The target is a START domain protein from Necator americanus.

Target sequence: MASLDAVAVGDEAMKDLIALVESGEDGWKELWTDDGIVFHTKKGVEPCLVDIIRCRFMLEDTDLATVKAMVTPWLPYRMQWDEILQKCELVEELDKGYRLMHHVTKKKFPLSPRDSVDVVSTVCEPNRVLVSARSVPTAGPAPTSDIIRTYQHLGAYCFCVSGEHNVEFTMYFQCDLNISAPAFIQKLIDKAKPRLMCDKAKSLRRAIKKIQIDAAHLEKW

Starting binder: DETFDEMFDFVRDMRRRGRRSRSFRRMFRDLGITLDEFIDAVLEFNRSGRRDADEFIDWLNRR

Folding the sequences together gives this model.
């Protein structure tokens, strides 16, 4: 029962990601750029009206297989570079190669540690990889008092061949944090989200040059 | 900027309240910083002549 629901959630999340990626540039508003890392926002649509944050940057001297291995959360590399996460654990293997993952973040002002249980799916094309994650509010580790259980409507990557030796990497984040707080705190939270994404992007860009990927994890398609 | 101005006004109010700030102390623990740490940080940042909320977030997290 829970696994059937999770696969359906995963299918819908990937459909939404593909639609988002292929919708062009309409509705995206530029926030800022830092060190070649470019941020935009777009208003969400039903059923999630929370703004979508997009972060785009180049990964040099690499390929799709390497980047896929680096970001795949059930492989050992994700925790070596993703400084936002304190924990990233496989909960359950699902049909269609989907996986239910428990993601836990570190404390980073103005956000206390948060967690989510997300179904992760991947689509591999000759020149593009899509990775989607969406929270499944079902089985998995029970919430604890010191970590806020959250719902991630979309956490996703789209990365594409760019020229002969580079990969253009795009991150998408759409999560309703729904915190009851004074207005200035809400403003601080809204400012903090793209900063965390920027730290993550910089960490990946550094790590792609340093972390050795086991040949068994370099897939072809 | 306006967000930092609101933040600074909040800090001044919290320093005046004393013991009546208990509900805010709980709220700040949920934000990953104690109220006292937040007050001290805002005052320190303001003393440096900076009043930009974006810079404050970055500065606080690098410390």
């Amino acid at each position: 029962m829970a696994s059937l629901d999770a696969v359906a959630v995963g299918d819908e999340a990937m459909k939404d990601l593909i639609a988002l990626v292929e919708s062009g540039e309409d509705g995206w508003k530029e926030l800022w750029t830092d060190d070649g890392i470019v941020f935009h926002t777009k208003k969400g649509v039903e059923p999630c009206l929370v703004d979508i944050i997009r972060c785009r940057f180049m990964l040099e001297d690499t390929d799709l297989a390497t980047v896929k291995a680096m970001v795949t959360p059930w492989l050992p590399y994700r925790m070596q570079w993703d400084e936002i996460l304190q924990k990233c654990e496989l909960v359950e293997e699902l049909d269609k190669g989907y996986r239910l993952m428990h993601h836990v973040t570190k404390k980073k002002f103005p956000l206390s540690p948060r967690d989510s249980v997300d179904v992760v799916s991947t689509v591999c094309e000759p020149n593009r990889v899509l990775v989607s994650a969406r929270s499944v509010p079902t089985a998995g580790p029970a919430p604890t008092s010191d970590i806020i259980r959250t719902y991630q409507h979309l956490g996703a990557y789209c990365f594409c061949v760019s020229g002969e030796h580079n990969v253009e990497f795009t991150m998408y984040f759409q999560c309703d944090l729904n915190i009851s707080a004074p207005a200035f705190i809400q403003k601080l939270i809204d400012k903090a989200k793209p900063r965390l994404m920027c730290d993550k992007a910089k960490s990946l860009r550094r790590a792609i040059k340093k972390i050795q990927i086991d040949a068994a994890h370099l897939e072809k398609w | 900027d306006e967000t930092f101005d609101e933040m600074f006004d909040f800090v001044r109010d919290m320093r005046r309240r004393g013991r009546r700030s208990r509900s805010f102390r709980r709220m700040f623990r949920d934000l990953g910083i104690t109220l006292d740490e937040f007050i001290d940080a805002v005052l320190e940042f303001n003393r440096s002549g900076r009043r930009d909320a974006d810079e404050f977030i970055d500065w606080l997290n690098r410390r």

All structures here are computed rather than measured, as is every verdict on whether a mutation strengthens, weakens or preserves binding.

## Glutamine at position 6

What does Glu6Gln do in the binder's first helix? The mutant scores about the same as the parent, which stays. Glu6 forms a salt bridge with the target's Lys187, while neutral Gln6 rests against the target's Phe184. The charge pair seems dispensable.

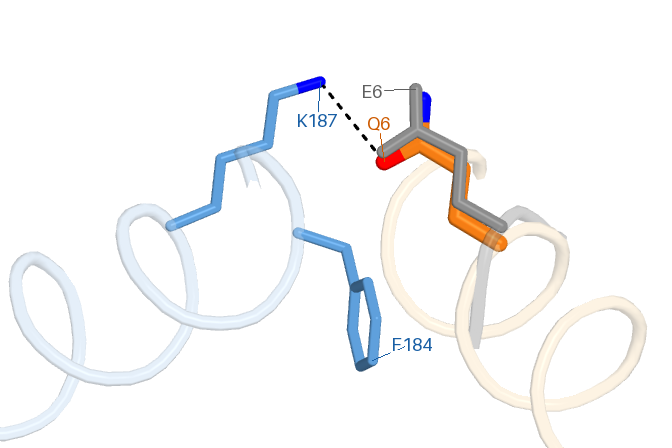
Glu6Gln beside the target's Phe184 and Lys187, with the old side chain in gray, the new one in orange and target residues in blue. Here and below, any dashes link polar atoms that lie close in one sampled model; the text counts only contacts that most of the models share.

## Two mutations in helix 4

How does Phe56Ala/Asp58Asn fare? It is expected to be a weaker binder and is dropped. In the parent, Phe56 lies against the target's Phe109 and Asp58 pairs with its Arg195. The mutant removes both ring and charge, but cannot be placed reliably enough to show which matters.

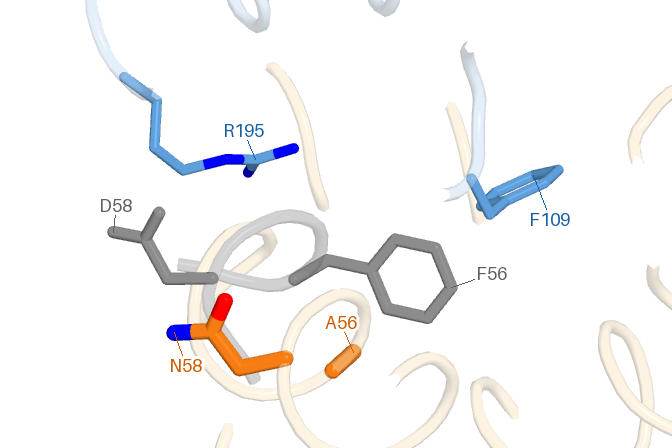
Phe56Ala/Asp58Asn with the target's Phe109 and Arg195.

## Methionine at position 56

What about Phe56Met alone? Predicted binding holds level, and the parent stays. Met56 makes no lasting contact with the target's Phe109, so an aromatic ring here appears optional.

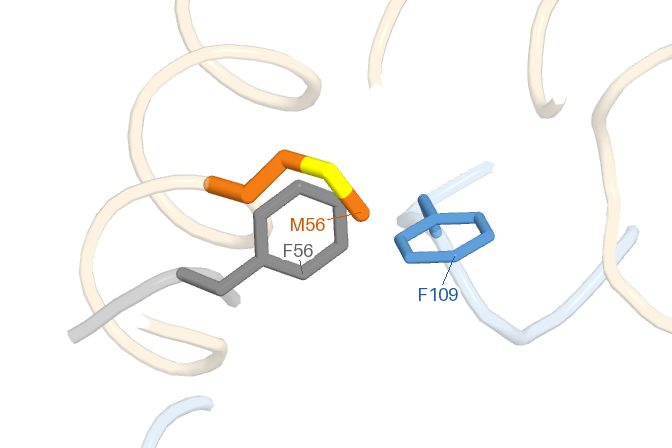
Phe56Met with the target's Phe109.

## The end of helix 2

Does Leu31Gln/Gly32Glu change things? The modelled interaction gets weaker, so the pair is discarded. The binder's Leu31 nestles against the target's Pro110 and Ile185 and shares a backbone hydrogen bond with its Leu111, while Gly32 only grazes the surface. The mutant's placement is uncertain, but polar glutamine may suit that greasy patch poorly, or the loop may need glycine's flexibility.

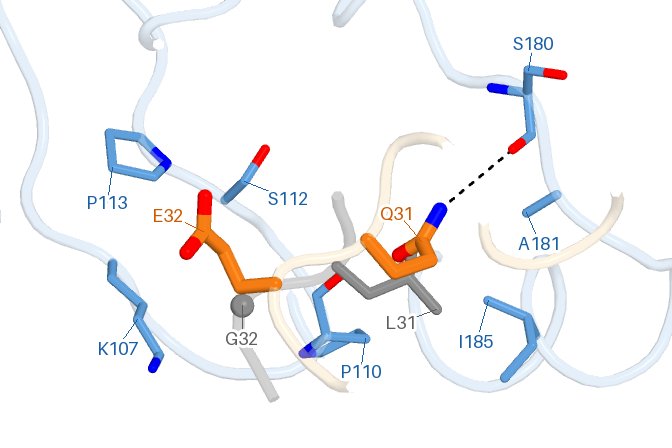
Leu31Gln/Gly32Glu with nearby target residues, including Pro110, Ser112 and Ile185.

## Isoleucine and proline

What happens with Leu31Ile/Ala53Pro? This mutant scores above the parent and replaces it. Ile31 keeps leucine's contacts, and Pro53 touches the target's Lys191 as alanine did. The binder's Asp1 gains a salt bridge to that lysine, while Thr3 loses contact with it. Proline may steady the start of helix 4, though neither mutation can be credited alone.

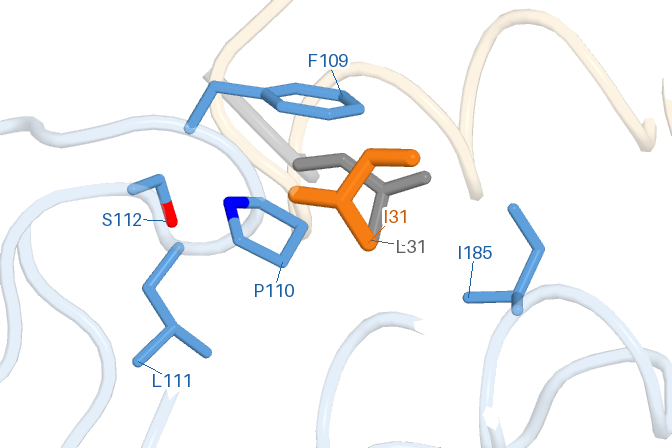
Leu31Ile beside the target's Pro110, Leu111 and Ile185.

## Positions 10 and 61

Is Phe10Met/Asn61Thr tolerated? It is predicted to destabilize the complex severely and is set aside. The parent's Phe10 meets the target's Phe184, while Asn61 touches the target's Lys108 and Phe109 and hydrogen-bonds to the latter's backbone. With no dependable model of the mutant complex, either site could be responsible.

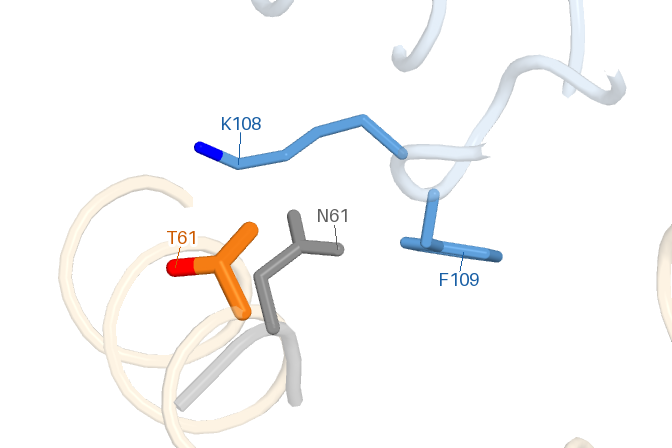
Asn61Thr laid onto the parent's pose, with the target's Lys108 and Phe109.

## Arginine and valine

And Ile33Arg/Pro53Val? The mutant scores far below the parent and goes no further. Its binding position is unresolved. Arginine puts a charge where Ile33 leans on the target's Phe109, and valine replaces the proline beside the target's Lys191. Either could plausibly be costly.

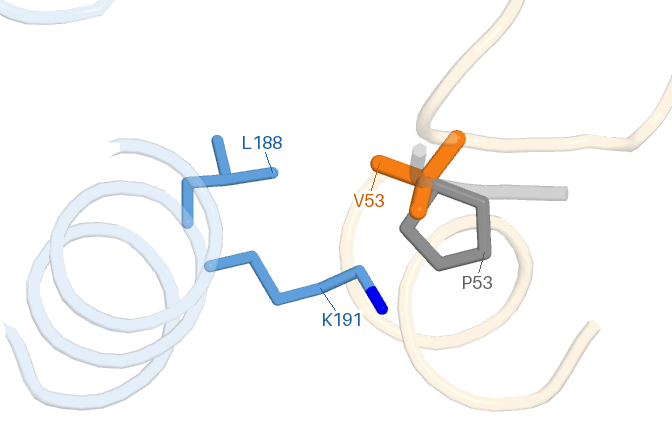
Pro53Val with the target's Leu188 and Lys191.

## Three scattered sites

Where does Asp1Gln/Phe28Ala/Asp54Glu land? It scores level with the parent and is not kept. Gln1 gives up the salt bridge to the target's Lys191, and Ala28 no longer reaches its Ile185. Meanwhile, the longer Glu54 lies along Lys191 and pairs with the target's Arg195, and the binder's Asp30 pairs with the target's Arg114. Gains and losses may cancel.

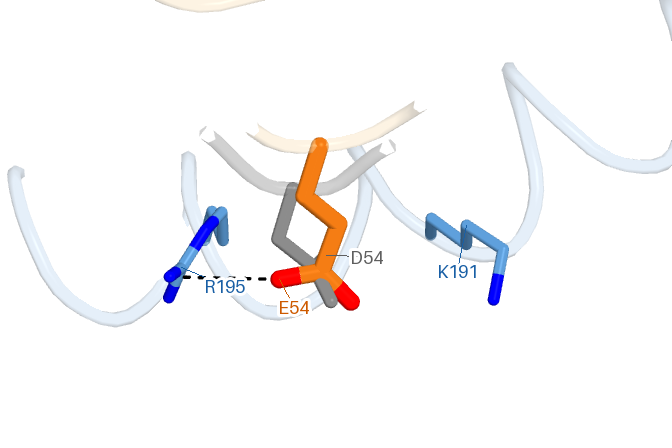
Asp54Glu with the target's Lys191 and Arg195.

## Two tyrosines and a glutamate

What comes of Phe10Tyr/Phe38Tyr/Asp58Glu? It is expected to be a much weaker binder, so the parent stands. Tyr10 still meets the target's Phe184, but Tyr38 loses phenylalanine's close fit against the target's Phe109 and Phe184. Its hydroxyl may be unwelcome among those rings. Glu58 also loses the salt bridge to the target's Arg195, so the cause is not isolated.

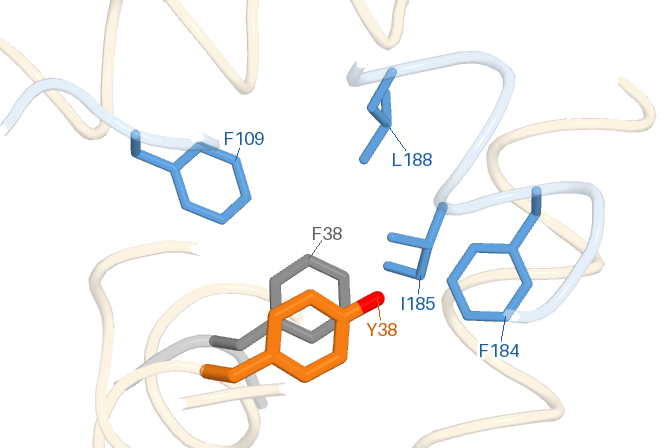
Phe38Tyr among the target's Phe109, Phe184, Ile185 and Leu188.

## Near both ends of the chain

How about Asp1Pro/Leu60Tyr? The pair is expected to hurt and is left behind. Pro1 cannot form the salt bridge to the target's Lys191. Tyr60 still touches the target's Phe109, but the binder's Ile57 no longer does, suggesting that the larger ring disturbs its neighbors' fit.

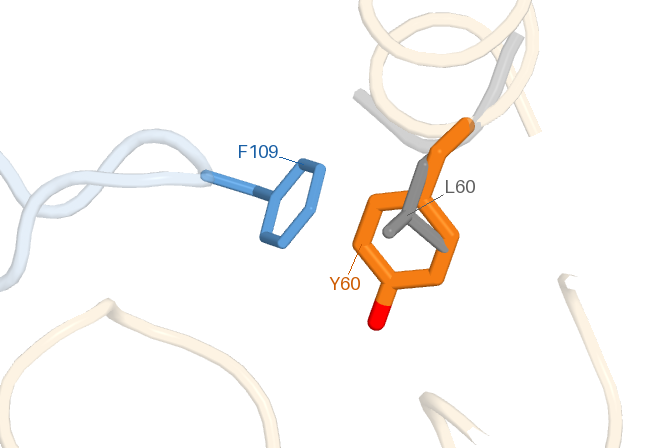
Leu60Tyr with the target's Phe109.

## Valine at position 54

What does Asp54Val do on its own? It is predicted to stabilize the complex, and the mutant becomes the parent. Asp54 only brushes the target's Lys191 in the outgoing parent, whereas Val54 sits against both Lys191 and Arg195. These charged side chains have long hydrocarbon stems, which probably give valine a nonpolar surface to rest on.

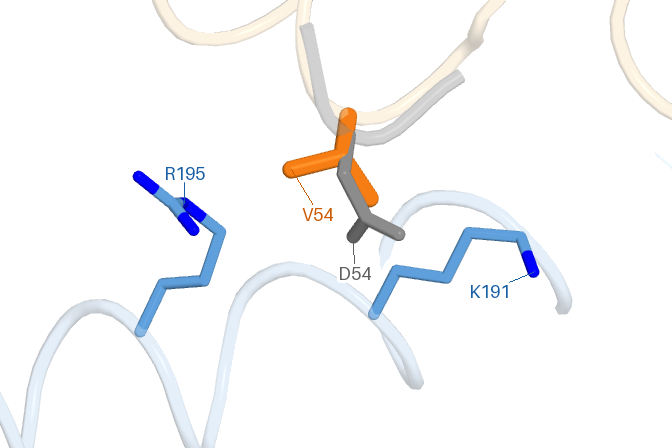
Asp54Val with the target's Lys191 and Arg195.

## Glycine at position 6

Can the binder accommodate Glu6Gly? The modelled interaction weakens, and Glu6 stays. Glycine loses the salt bridge to the target's Lys187 and most contact with its Phe184, which the binder's Phe38 also stops touching. Since glutamine was tolerated earlier, lost bulk or a floppier helix is a likelier cause than lost charge.

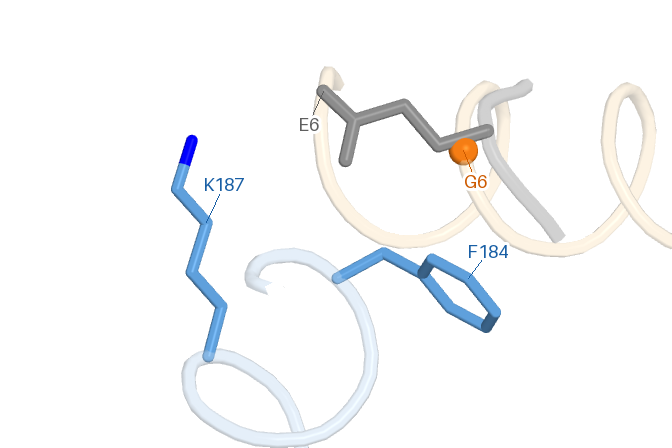
Glu6Gly with the target's Phe184 and Lys187.

## Glutamine in a new background

Does Glu6Gln behave differently in this parent? It again scores about the same and is not adopted. Gln6 keeps contact with the target's Phe184 and replaces the salt bridge to its Lys187 with a hydrogen bond, apparently an even trade.

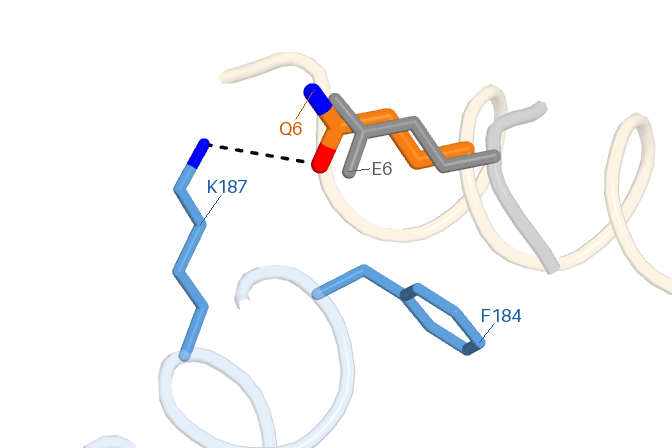
Glu6Gln with the target's Phe184 and Lys187.

## Positions 3, 24 and 60

What is the effect of Thr3Val/Phe24Glu/Leu60Val? Predicted binding is essentially unchanged, as is the choice of parent. Like threonine, the similarly shaped Val3 touches the target's Lys187, Leu188 and Lys191. Val60 keeps contact with the target's Phe109, and neither residue at binder position 24 engages the target consistently.

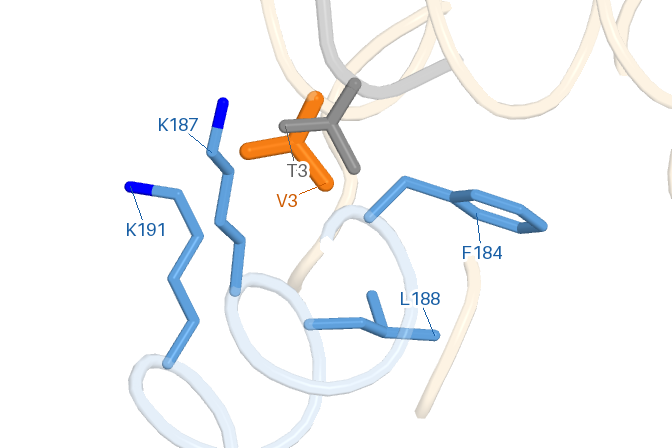
Thr3Val with the target's Phe184, Lys187, Leu188 and Lys191.

## Positions 6, 24 and 60

What if the combination is Glu6Gln/Phe24Glu/Leu60Val? This one is expected to be a stronger binder, and all three mutations carry forward. Gln6 stays against the target's Phe184 without the salt bridge, Val60 stays against its Phe109, and Glu24 remains off the interface. The binder's Phe28 gains contact with the target's Ile185, while Phe38 loses Phe184. Both shifts also occurred with Glu6Gln alone, so the contacts do not explain the gain.

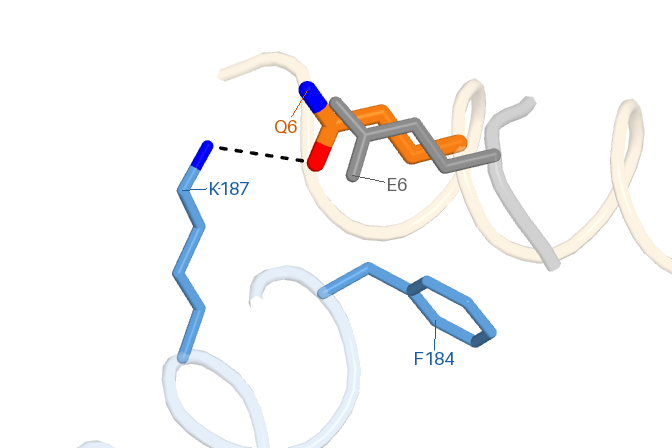
Glu6Gln, in the triple mutant, with the target's Phe184 and Lys187.

## Tryptophan and glutamate

How does Phe10Trp/Asn61Glu compare? It scores below the parent and is rejected. Trp10 still meets the target's Phe184. Glu61 retains a hydrogen bond to the backbone of the target's Phe109, but loses asparagine's snug contact with that residue and Lys108. That looser fit or tryptophan's bulk could be the cost.

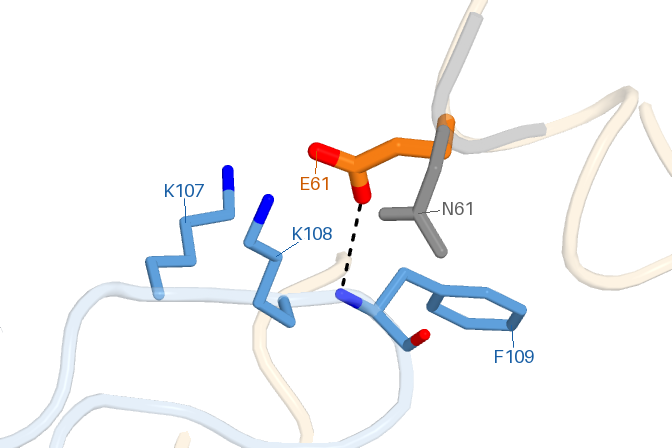
Asn61Glu with the target's Lys107, Lys108 and Phe109.

## Moving acidic residues

What follows from Asp1Gln/Asp30Asn/Val54Asp? The modelled interaction gets much weaker, and the parent is retained. Gln1 loses the salt bridge to the target's Lys191, and Asn30 keeps only part of aspartate's hydrogen bonding to the target's Ser112 and Arg114. Asp54 forms salt bridges with the target's Lys191 and Arg195, yet they do not rescue the mutant. Undoing the helpful valine probably contributes.

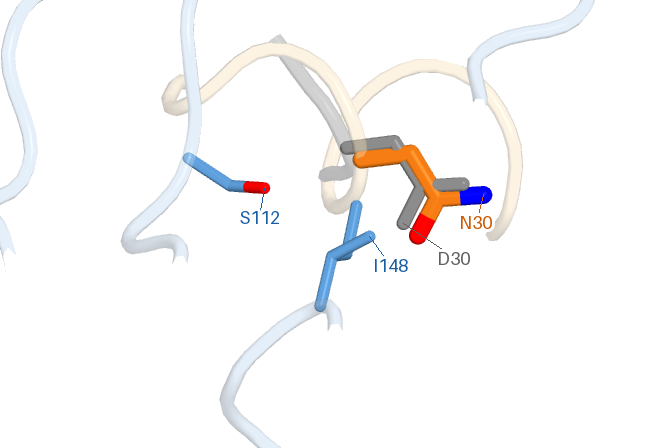
Asp30Asn with the target's Ser112 and Ile148.

## What this target wants

The best design carries Glu6Gln/Phe24Glu/Leu31Ile/Ala53Pro/Asp54Val/Leu60Val. It scores far above the starting binder, with a confidently predicted interface.

Final sequence: DETFDQMFDFVRDMRRRGRRSRSERRMFRDIGITLDEFIDAVLEFNRSGRRDPVEFIDWVNRR

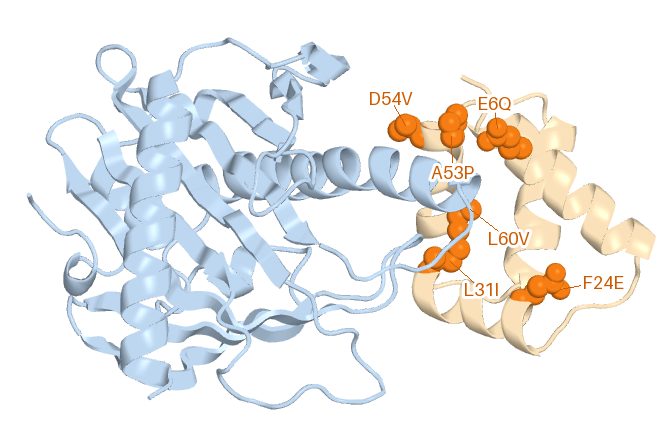
The final complex, with the target in pale blue, the binder in pale orange and side chains that differ from the start as orange spheres.

The predictions favor nonpolar cover for two target patches. The loop around Phe109 and Pro110 meets the binder's Ile31, Ile33, Phe38, Phe56, Ile57 and Val60. The helical face bearing Phe184, Ile185 and Leu188 meets the binder's Met7, Phe10 and Phe28, along with Ile31 and Ile57. Beside the target's Lys191 and Arg195, the models favor valine over aspartate at binder position 54, with proline at 53.

Around this core, the best-scoring design keeps the binder's Asp30 and Asn61 hydrogen-bonded to the target's loop, and Asp58 paired with the target's Arg195. Binder position 6 accepts glutamate or glutamine, and 56 tolerates methionine.

The predictions argue against glycine at binder position 6. Less certainly, because these mutations came in combinations, they disfavor polar side chains at 31 and 33, tyrosine at 38 or 60, and replacing Phe10, Asp58 or Asn61.